The binder covered a patch of β-strands on its target, where hydrophobic side chains lay among acidic ones, together with a neighbouring glycine-rich loop. The target was an AraC-type arabinose-binding/dimerisation domain-containing protein from Bacteroidota, and the binder was an 89-residue minibinder.

Target sequence: MKLHQKLSYISLGRGGYVIYHDDQGEIKFDYEFGGGDCVAIIFVPEPNHWHKQTGRNESERLQILTFVAQQAIRDKAPGCRYEISDKFIELVNSH

Starting binder: MELFSTIDRERGERLVLFYDPETRTFTLAWYPIGSTNDDDPIDSITGTAAELEAKADELLAERRRNGRRSSTALIKARYILRQAARYNQ

Co-folded model of the target and the binder:
């Protein structure tokens, strides 16, 4: 566990931003509330655009996105599962 | 060229987003579950990225006005179209 990783949130109605922080800086991801079993969708750079858009090493992408998903669940959507794909993190109700 | 596909659970259909680089137009198409892109779609809408983003917004707004749940499939498609409208010709 890295002691400097955290999230902050900006709410803009039906969506907003999830801002990831660590000792190297910040990454801002757009998000929106989903529909049906999907509680929220966080929009993320796909792997081949990750470094260009974030300045971070490609090898960090999954590690960072996993922290974002898990922390967002703890903060906003306890009991959800998450799915990470090339373009999205989805927070999904387990029921 | 298929850019994106997802299950539109509210319609029970497969939503696919296509891009045609020759005409620089996009198509949103709904297909039966289990079909391929070679089959005829149930519905389709073709236009520029901006036109289809606006149409997706309209469909989402209509659902809200009618008290229906939002559509994750349309939200994903709208975001991809929005990005294309900002960065494509």
């Amino acid at each position: 566990m890295k002691l400097h990783q955290k999230l902050s949130y900006i709410s803009l109605g039906r969506g907003g931003y999830v801002i990831y922080h660590d000792d190297q800086g910040e990454i801002k991801f757009d998000y929106e509330f989903g529909g049906g079993d999907c509680v929220a969708i966080i929009f993320v750079p796909e792997p081949n655009h990750w470094h260009k858009q974030t300045g971070r090493n490609e090898s960090e992408r999954l590690q960072i996105l996993t922290f974002v998903a898990q922390q967002a669940i703890r903060d906003k959507a306890p009991g959800c599962r998450y799915e990470i794909s090339d373009k999205f993190i989805e927070l999904v109700n387990s029921h | 060229m298929e850019l994106f596909s997802t299950i539109d659970r509210e319609r029970g259909e497969r939503l696919v987003l296509f891009y045609d680089p020759e005409t620089r137009t996009f198509t949103l198409a709904w297909y039966p579950i289990g079909s391929t892109n070679d089959d005829d779609p149930i519905d389709s809408i073709t236009g520029t990225a901006a036109e289809l983003e606006a149409k997706a917004d309209e469909l989402l707004a209509e659902r809200r006005r009618n008290g229906r749940r939002s559509s994750t499939a349309l939200i994903k498609a709208r975001y991809i179209l929005r990005q294309a409208a900002r960065y494509n010709q």

All structures and binding effects described here were predicted by computation, and none was measured in an experiment.

The binder's second helix supplied most of the interface, through Thr72, Ile75, Lys76, Arg78 and Tyr79. Each mutant carried swaps in the binder and was compared with the reference, the best design so far, which at first was the starting binder.

## Mutant 1: positions 76 and 79

With p.Lys76Gly and p.Tyr79Leu, predicted affinity fell sharply. Lys76 had formed a salt bridge with target Glu90 and rested on Phe88, while Tyr79 had hydrogen-bonded to target Asp30 and lain against Phe43. Neither new residue could supply those polar contacts, and glycine tends to destabilise helices. No reliable bound arrangement emerged, and either swap could have been responsible.

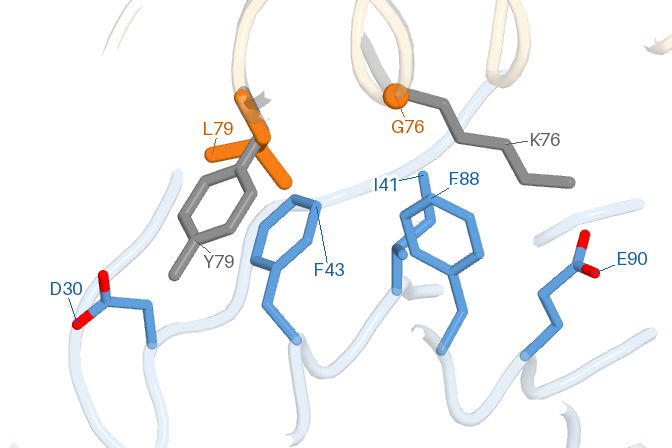
Swaps p.Lys76Gly and p.Tyr79Leu overlaid on the reference pose, with old side chains gray, new ones orange and target residues, including Asp30, Phe43, Phe88 and Glu90, blue. These views use one predicted model apiece and draw its polar contacts as dashes; the text goes by what most predictions agree on, which may be fewer bonds.

## Mutant 2: positions 70 and 72

The pair p.Ser70Gln and p.Thr72Trp ranked far lower. Ser70, in a binder loop, had only grazed the target's glycines, but Thr72 had hydrogen-bonded to the backbone of target Gly35 and nestled against Cys38 and Ile41. Tryptophan may have been too bulky there, though the mutant's placement was too uncertain to tell.

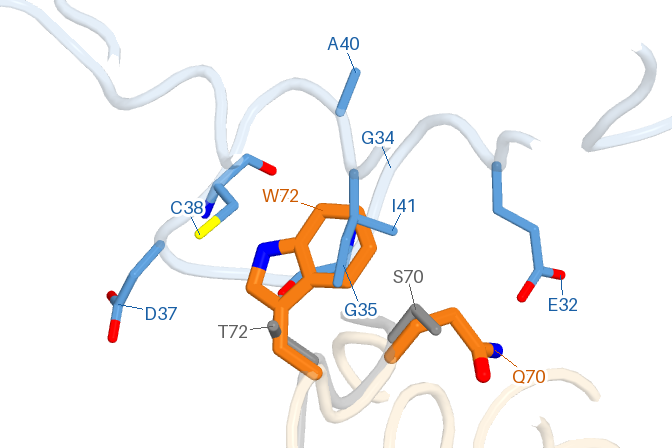
Swaps p.Thr72Trp and p.Ser70Gln near target Gly35, Cys38 and Ile41.

## Mutant 3: positions 4 and 76

Together, p.Phe4Ile and p.Lys76Glu were predicted to impair binding severely, leaving no dependable model of the complex. Phe4, on the binder's first strand, had leaned on target Phe88. Isoleucine removed that aromatic pairing, and glutamate probably brought repulsion where lysine had attracted target Glu90.

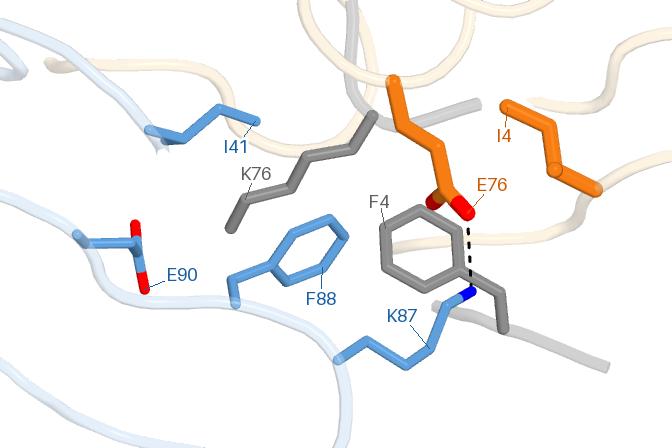
Swaps p.Lys76Glu and p.Phe4Ile beside target Phe88 and Glu90.

## Mutant 4: position 79

Predicted affinity was essentially unchanged by p.Tyr79His, so the reference stayed. Histidine kept the contact with target Phe43 but lost both the hydrogen bond and the packing with Asp30. This suggested that a ring against Phe43 mattered more than the bond.

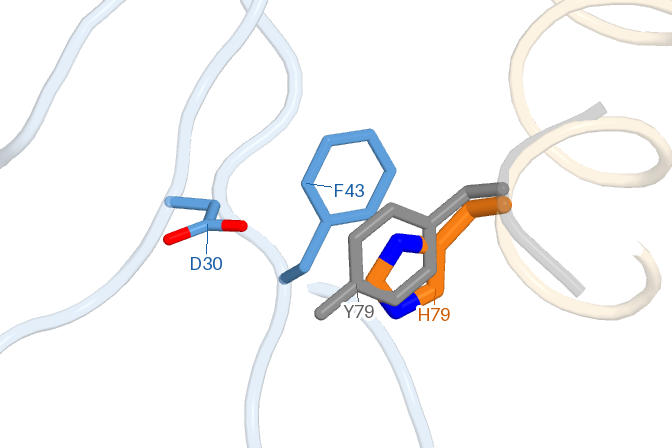
Swap p.Tyr79His with target Asp30 and Phe43.

## Mutant 5: position 75

On its own, p.Ile75Tyr ranked far lower. Ile75 had fitted against target Glu32, Gly34 and Ile41, whereas the mutant could not be placed with confidence. A large, rigid ring probably lacked room so close to the target's backbone.

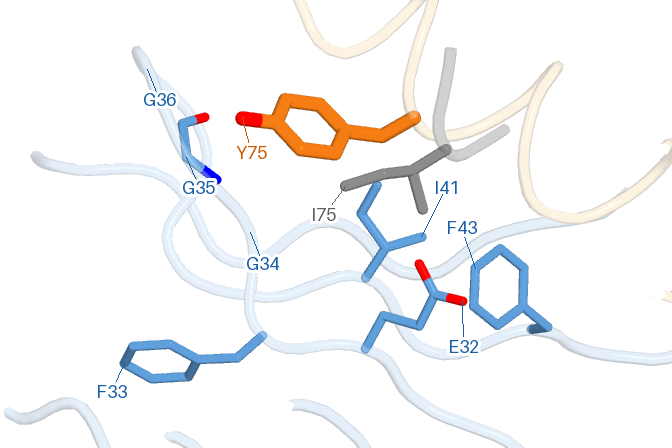
Swap p.Ile75Tyr among target Glu32, Gly34 and Ile41.

## Mutant 6: positions 75 and 78

Predicted affinity was much lower with p.Ile75Leu and p.Arg78Tyr, and the binding geometry became uncertain. Leucine altered the branching of the side chain next to target Ile41, while tyrosine removed the charge behind Arg78's salt bridge to target Glu32. The lost bridge was a plausible cause, but leucine could not be cleared.

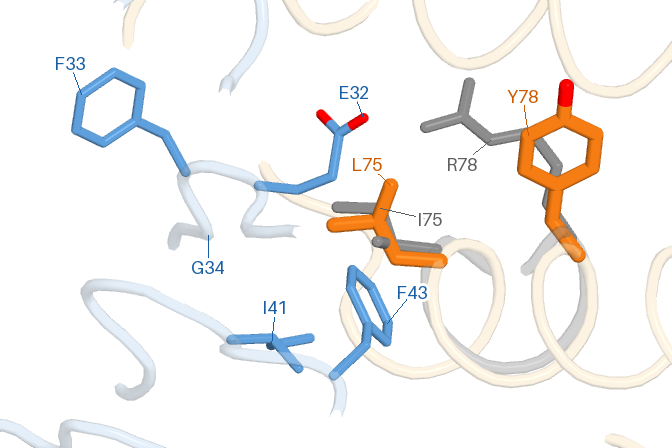
Swaps p.Ile75Leu and p.Arg78Tyr near target Glu32 and Ile41.

## Mutant 7: positions 70 and 76

Combining p.Ser70Glu with p.Lys76Leu made predicted affinity fall steeply, with no trustworthy pose. Leucine might have imitated lysine's hydrocarbon stem against target Phe88, but could not pair with Glu90. Glutamate at the lightly engaged position 70 also added negative charge near an already acidic surface.

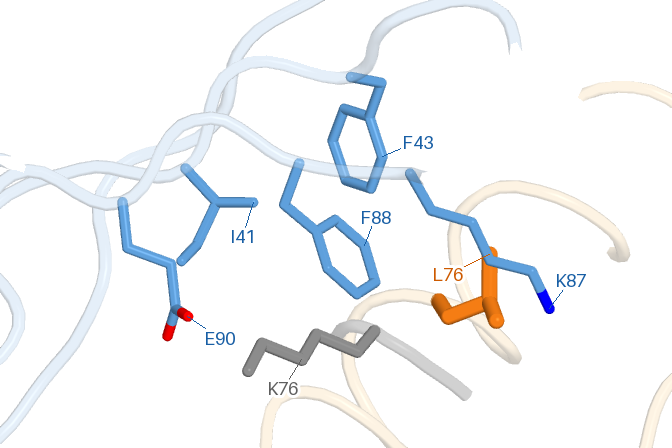
Swap p.Lys76Leu facing target Phe88 and Glu90.

## Mutant 8: positions 72 and 79

The mutant carrying p.Thr72Glu and p.Tyr79Gln ranked far below the reference, and its contacts could not be assigned. Glutamate put a longer, charged group where threonine had met target Cys38 and Ile41, and glutamine removed the ring from target Phe43. Either might have spoiled hydrophobic packing.

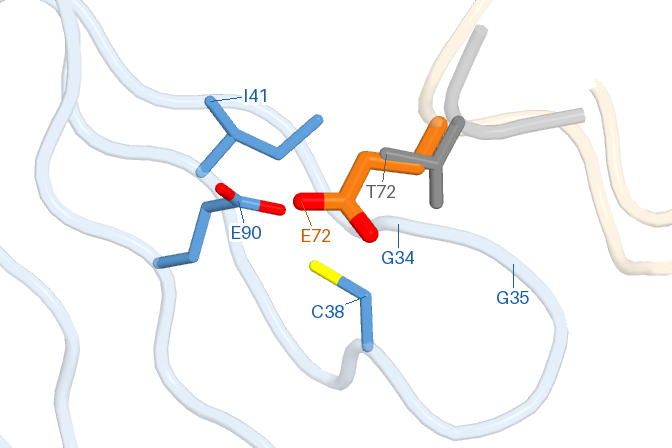
Swap p.Thr72Glu overlaid on the reference pose, near target Gly35, Cys38 and Ile41.

## Mutant 9: positions 69 and 76

Swaps p.Arg69Leu and p.Lys76Tyr were predicted to impair binding greatly. Arg69 had lain against target Gly36 from the binder's loop, but no clear pose showed what leucine did there. Tyrosine at 76 gave up the salt bridge to target Glu90, again a likely cost.

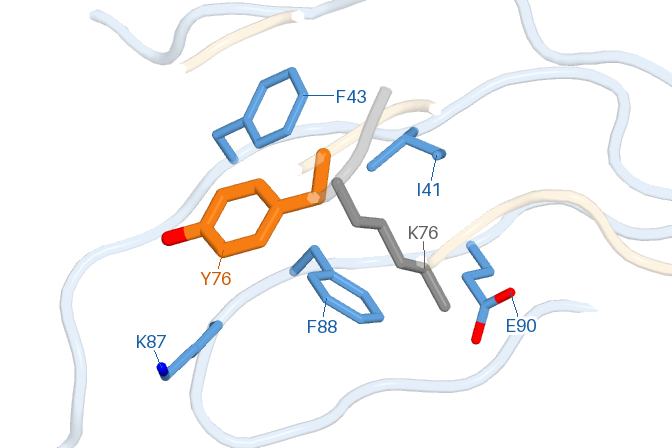
Swap p.Lys76Tyr beside target Phe88 and Glu90.

## Mutant 10: positions 76 and 79

With p.Lys76Val and p.Tyr79Leu, predicted affinity was far lower and the complex was poorly defined. Valine fared like glycine in the same pairing, so glycine's flexibility seemed an insufficient explanation. Both mutants lacked the charge facing target Glu90 and the ring on target Phe43.

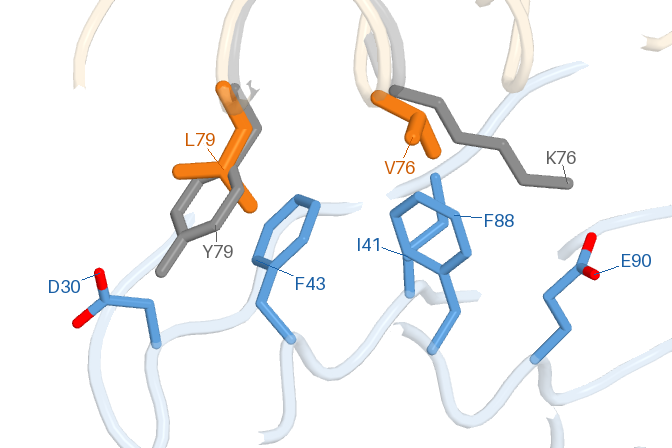
Swaps p.Lys76Val and p.Tyr79Leu overlaid on the reference pose, with target Asp30, Phe43, Phe88 and Glu90.

## Mutant 11: positions 69 and 70

The pair p.Arg69Gln and p.Ser70Pro ranked higher and became the reference. Where arginine had simply rested on target Gly36, Gln69 hydrogen-bonded to its backbone, and Pro70 turned serine's glancing touch into packing on target Gly34. Glycines leave their backbone accessible, which probably suited both residues, and proline may also have stiffened the binder's loop. Their contributions were not separated.

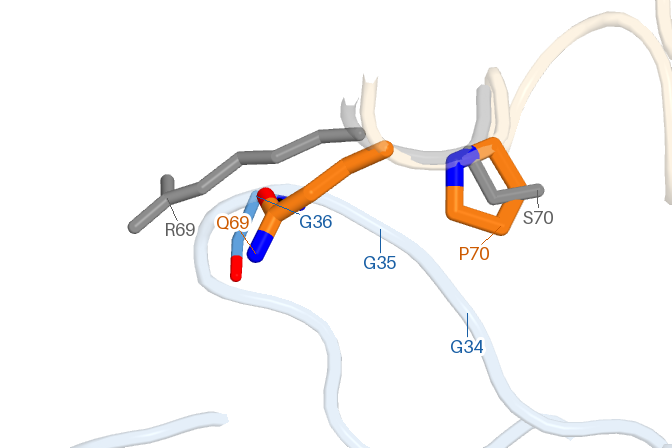
Swaps p.Ser70Pro and p.Arg69Gln along target Gly34, Gly35 and Gly36.

## Mutant 12: positions 75 and 80

With p.Ile75Gln and p.Ile80Val, predicted affinity rose, and both were carried forward. Gln75 kept the contact with target Ile41 and added hydrogen bonds to Glu32 and the backbone of Phe33. Val80 touched target Lys87 as isoleucine had. Elsewhere, binder Gln69 gained packing on target Gly35, and binder Tyr79 lost its hydrogen bond to Asp30. A slender amide satisfying polar groups offered the likeliest explanation, although valine may have contributed.

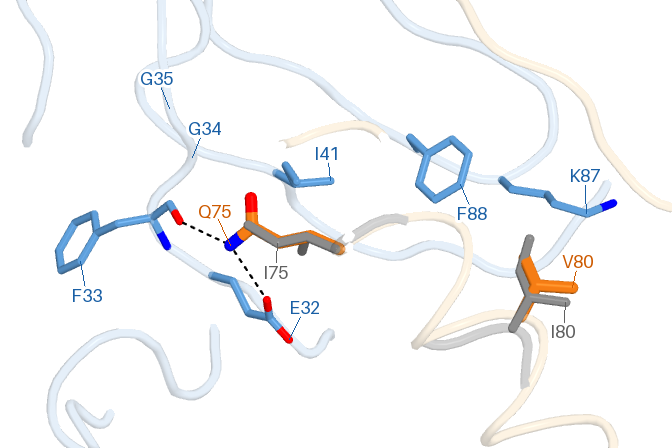
Swaps p.Ile75Gln and p.Ile80Val with target Glu32, Phe33, Ile41 and Lys87.

## Mutant 13: positions 4 and 78

Together, p.Phe4Met and p.Arg78Lys ranked far lower. Met4 still met target Phe88, but Lys78 made no lasting contact, so the salt bridge to target Glu32 disappeared. Charge alone may not have replaced the reach and hydrogen bonding of arginine, though losing the ring at 4 could also have mattered.

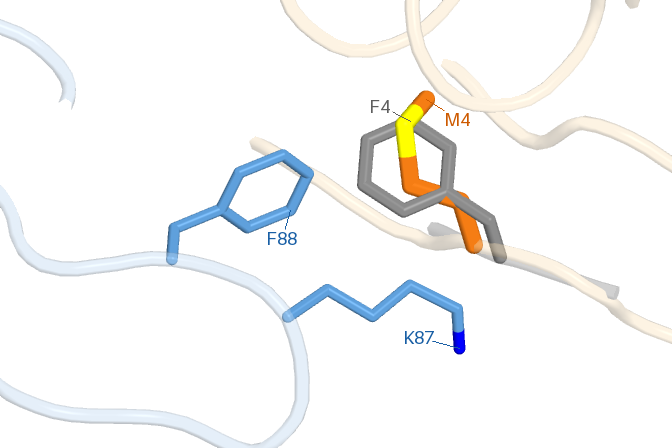
Swap p.Phe4Met beside target Lys87 and Phe88.

## Mutant 14: positions 70 and 75

Swaps p.Pro70Ser and p.Gln75Lys were predicted to impair binding. Lys75 formed a salt bridge with target Glu32 and retained the contacts with Phe33 and Ile41. Serine, however, only brushed the target glycines that proline had pressed against, and binder Gln69 lost its packing on Gly35. The looser loop may have outweighed any benefit of the bridge.

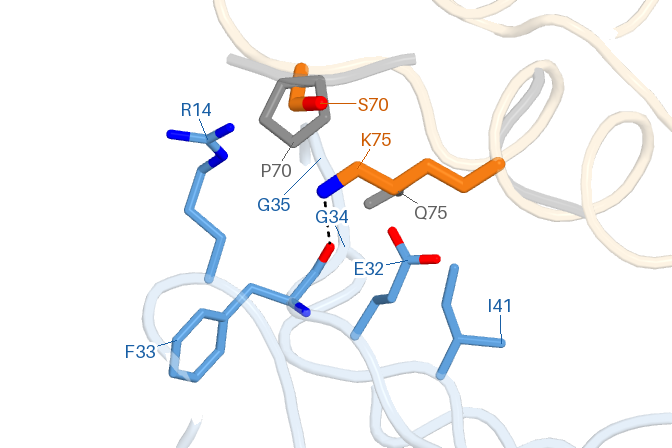
Swaps p.Gln75Lys and p.Pro70Ser near target Glu32, Phe33, Gly34 and Gly35.

## Mutant 15: positions 72 and 75

After p.Thr72Leu and p.Gln75Tyr, predicted affinity fell heavily, and no convincing pose remained. Leucine lacked threonine's hydroxyl for bonding to target Gly35, while tyrosine displaced the amide that had engaged target Glu32 and Phe33. Tyrosine at 75 had already been damaging alone, so this said little about leucine.

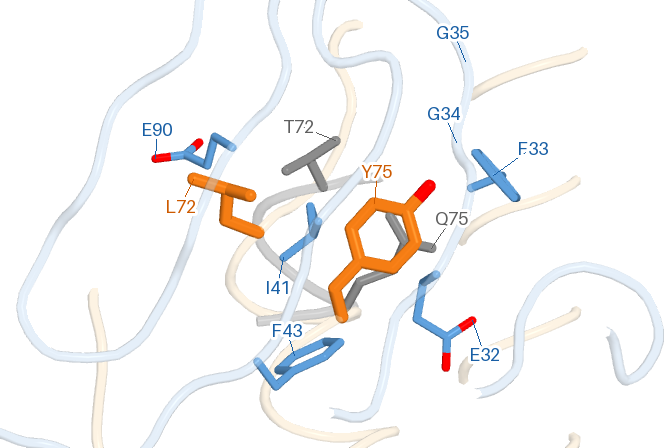
Swaps p.Gln75Tyr and p.Thr72Leu among target Glu32, Phe33, Gly35 and Ile41.

## Mutant 16: positions 76 and 87

The combination of p.Lys76Phe and p.Tyr87His ranked much lower and could not be positioned reliably. Binder Tyr87 had made no stable contact with the target, so suspicion fell on position 76. A ring apparently could not compensate for the lost charge pairing with target Glu90.

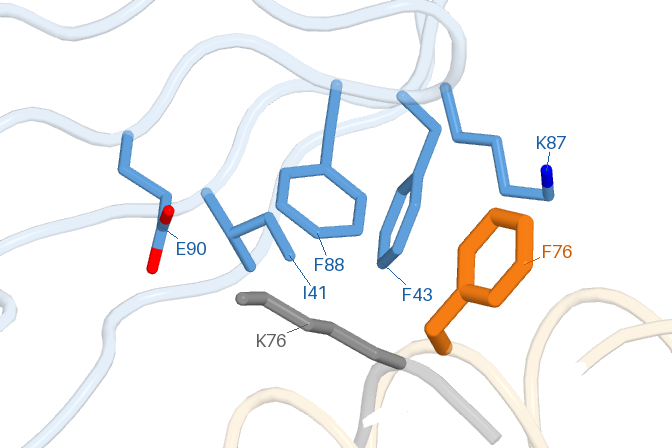
Swap p.Lys76Phe near target Phe88 and Glu90.

## Mutant 17: positions 3 and 70

With p.Leu3Arg and p.Pro70Met, predicted affinity was lower. Arg3, like leucine, scarcely reached target Lys87 from the binder's first strand. Met70 kept proline's contact with target Gly34 but lost Gly35, although binder Gln69 gained packing on Gly36. As with serine, losing proline's compact, rigid ring was a possible cause.

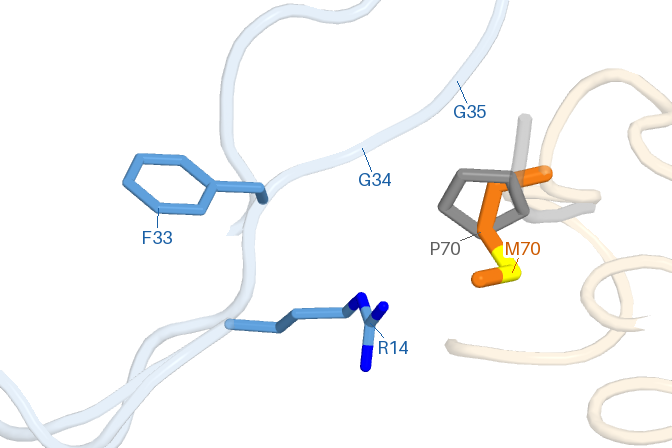
Swap p.Pro70Met beside target Gly34 and Gly35.

## Mutant 18: position 79

On its own, p.Tyr79Trp was predicted to improve binding, and it joined the reference. Tryptophan lay against target Asp30 and Phe43, just as tyrosine had. Its broader ring probably covered them more fully, and with tyrosine's hydrogen bond already gone, there was little to sacrifice.

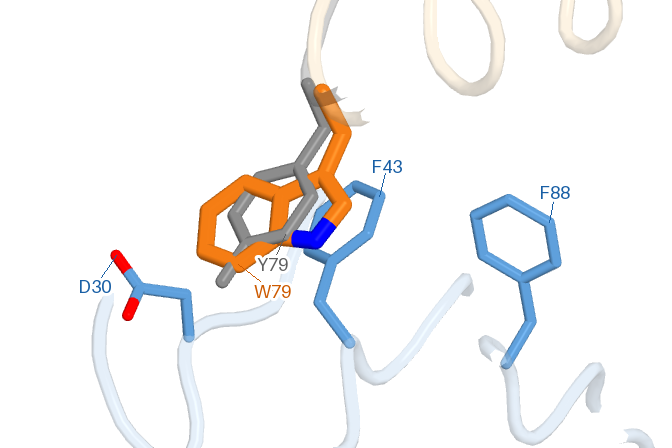
Swap p.Tyr79Trp with target Asp30, Phe43 and Phe88.

## Mutant 19: positions 64 and 87

The pair p.Arg64Tyr and p.Tyr87Ala ranked higher, and both swaps were kept. Tyr64, in the binder's first helix, rested on target Arg14 as arginine had, while binder Ala87, like tyrosine, made no steady contact. Binder Pro70 gained packing on target Gly35. Removing a positive charge beside Arg14 may have relieved repulsion, but neither swap was tested alone.

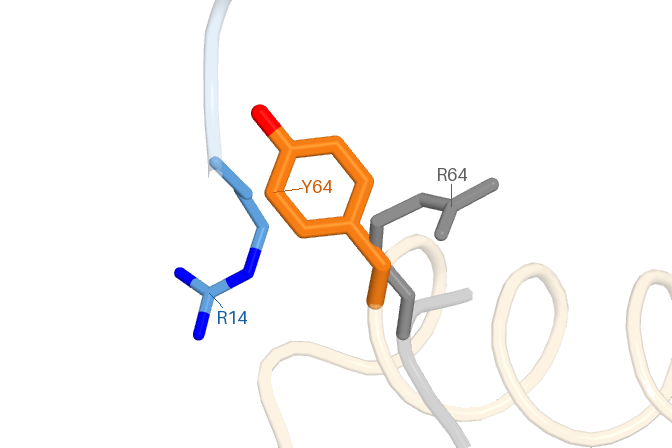
Swap p.Arg64Tyr next to target Arg14.

## The final design and what the target favored

Mutant 19 was the best design overall and ranked far higher than the start, with a confidently predicted interface. It carried p.Arg64Tyr, p.Arg69Gln, p.Ser70Pro, p.Ile75Gln, p.Tyr79Trp, p.Ile80Val and p.Tyr87Ala.

Final binder: MELFSTIDRERGERLVLFYDPETRTFTLAWYPIGSTNDDDPIDSITGTAAELEAKADELLAERYRNGRQPSTALQKARWVLRQAARANQ

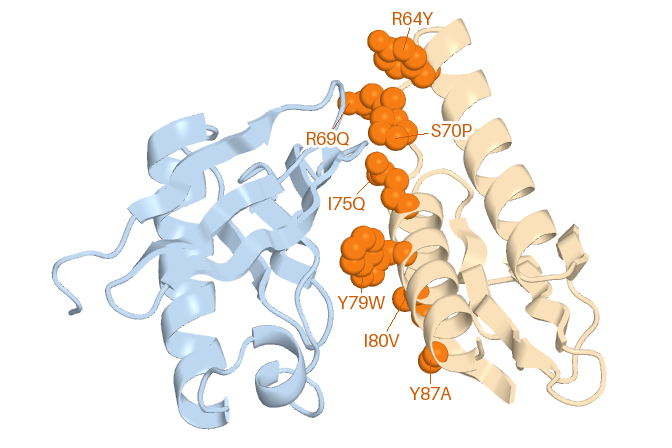
The final complex, with the target pale blue, the binder pale orange and side chains that differ from the start as orange spheres.

The predictions favored a helix that answered the target's acidic residues while covering its hydrophobic ones. That meant lysine at binder position 76 for target Glu90 and Phe88, arginine at 78 for Glu32, and an aromatic ring at 79, preferably tryptophan, for Phe43. Near the target's backbone, they favored a small hydrogen-bonding threonine at 72 and a slim, polar glutamine at 75, with binder Gln69 and Pro70 fitting the glycine-rich loop. Binder Phe4, Tyr64 and Val80 completed the interface against target Phe88, Arg14 and Lys87, respectively.

The changes to avoid were bulky rings at 72 or 75, loss of the positive charge at 76, and replacement of Arg78 or Pro70. Of these, only tyrosine at 75 was tested alone, so the others remained inferences from paired swaps.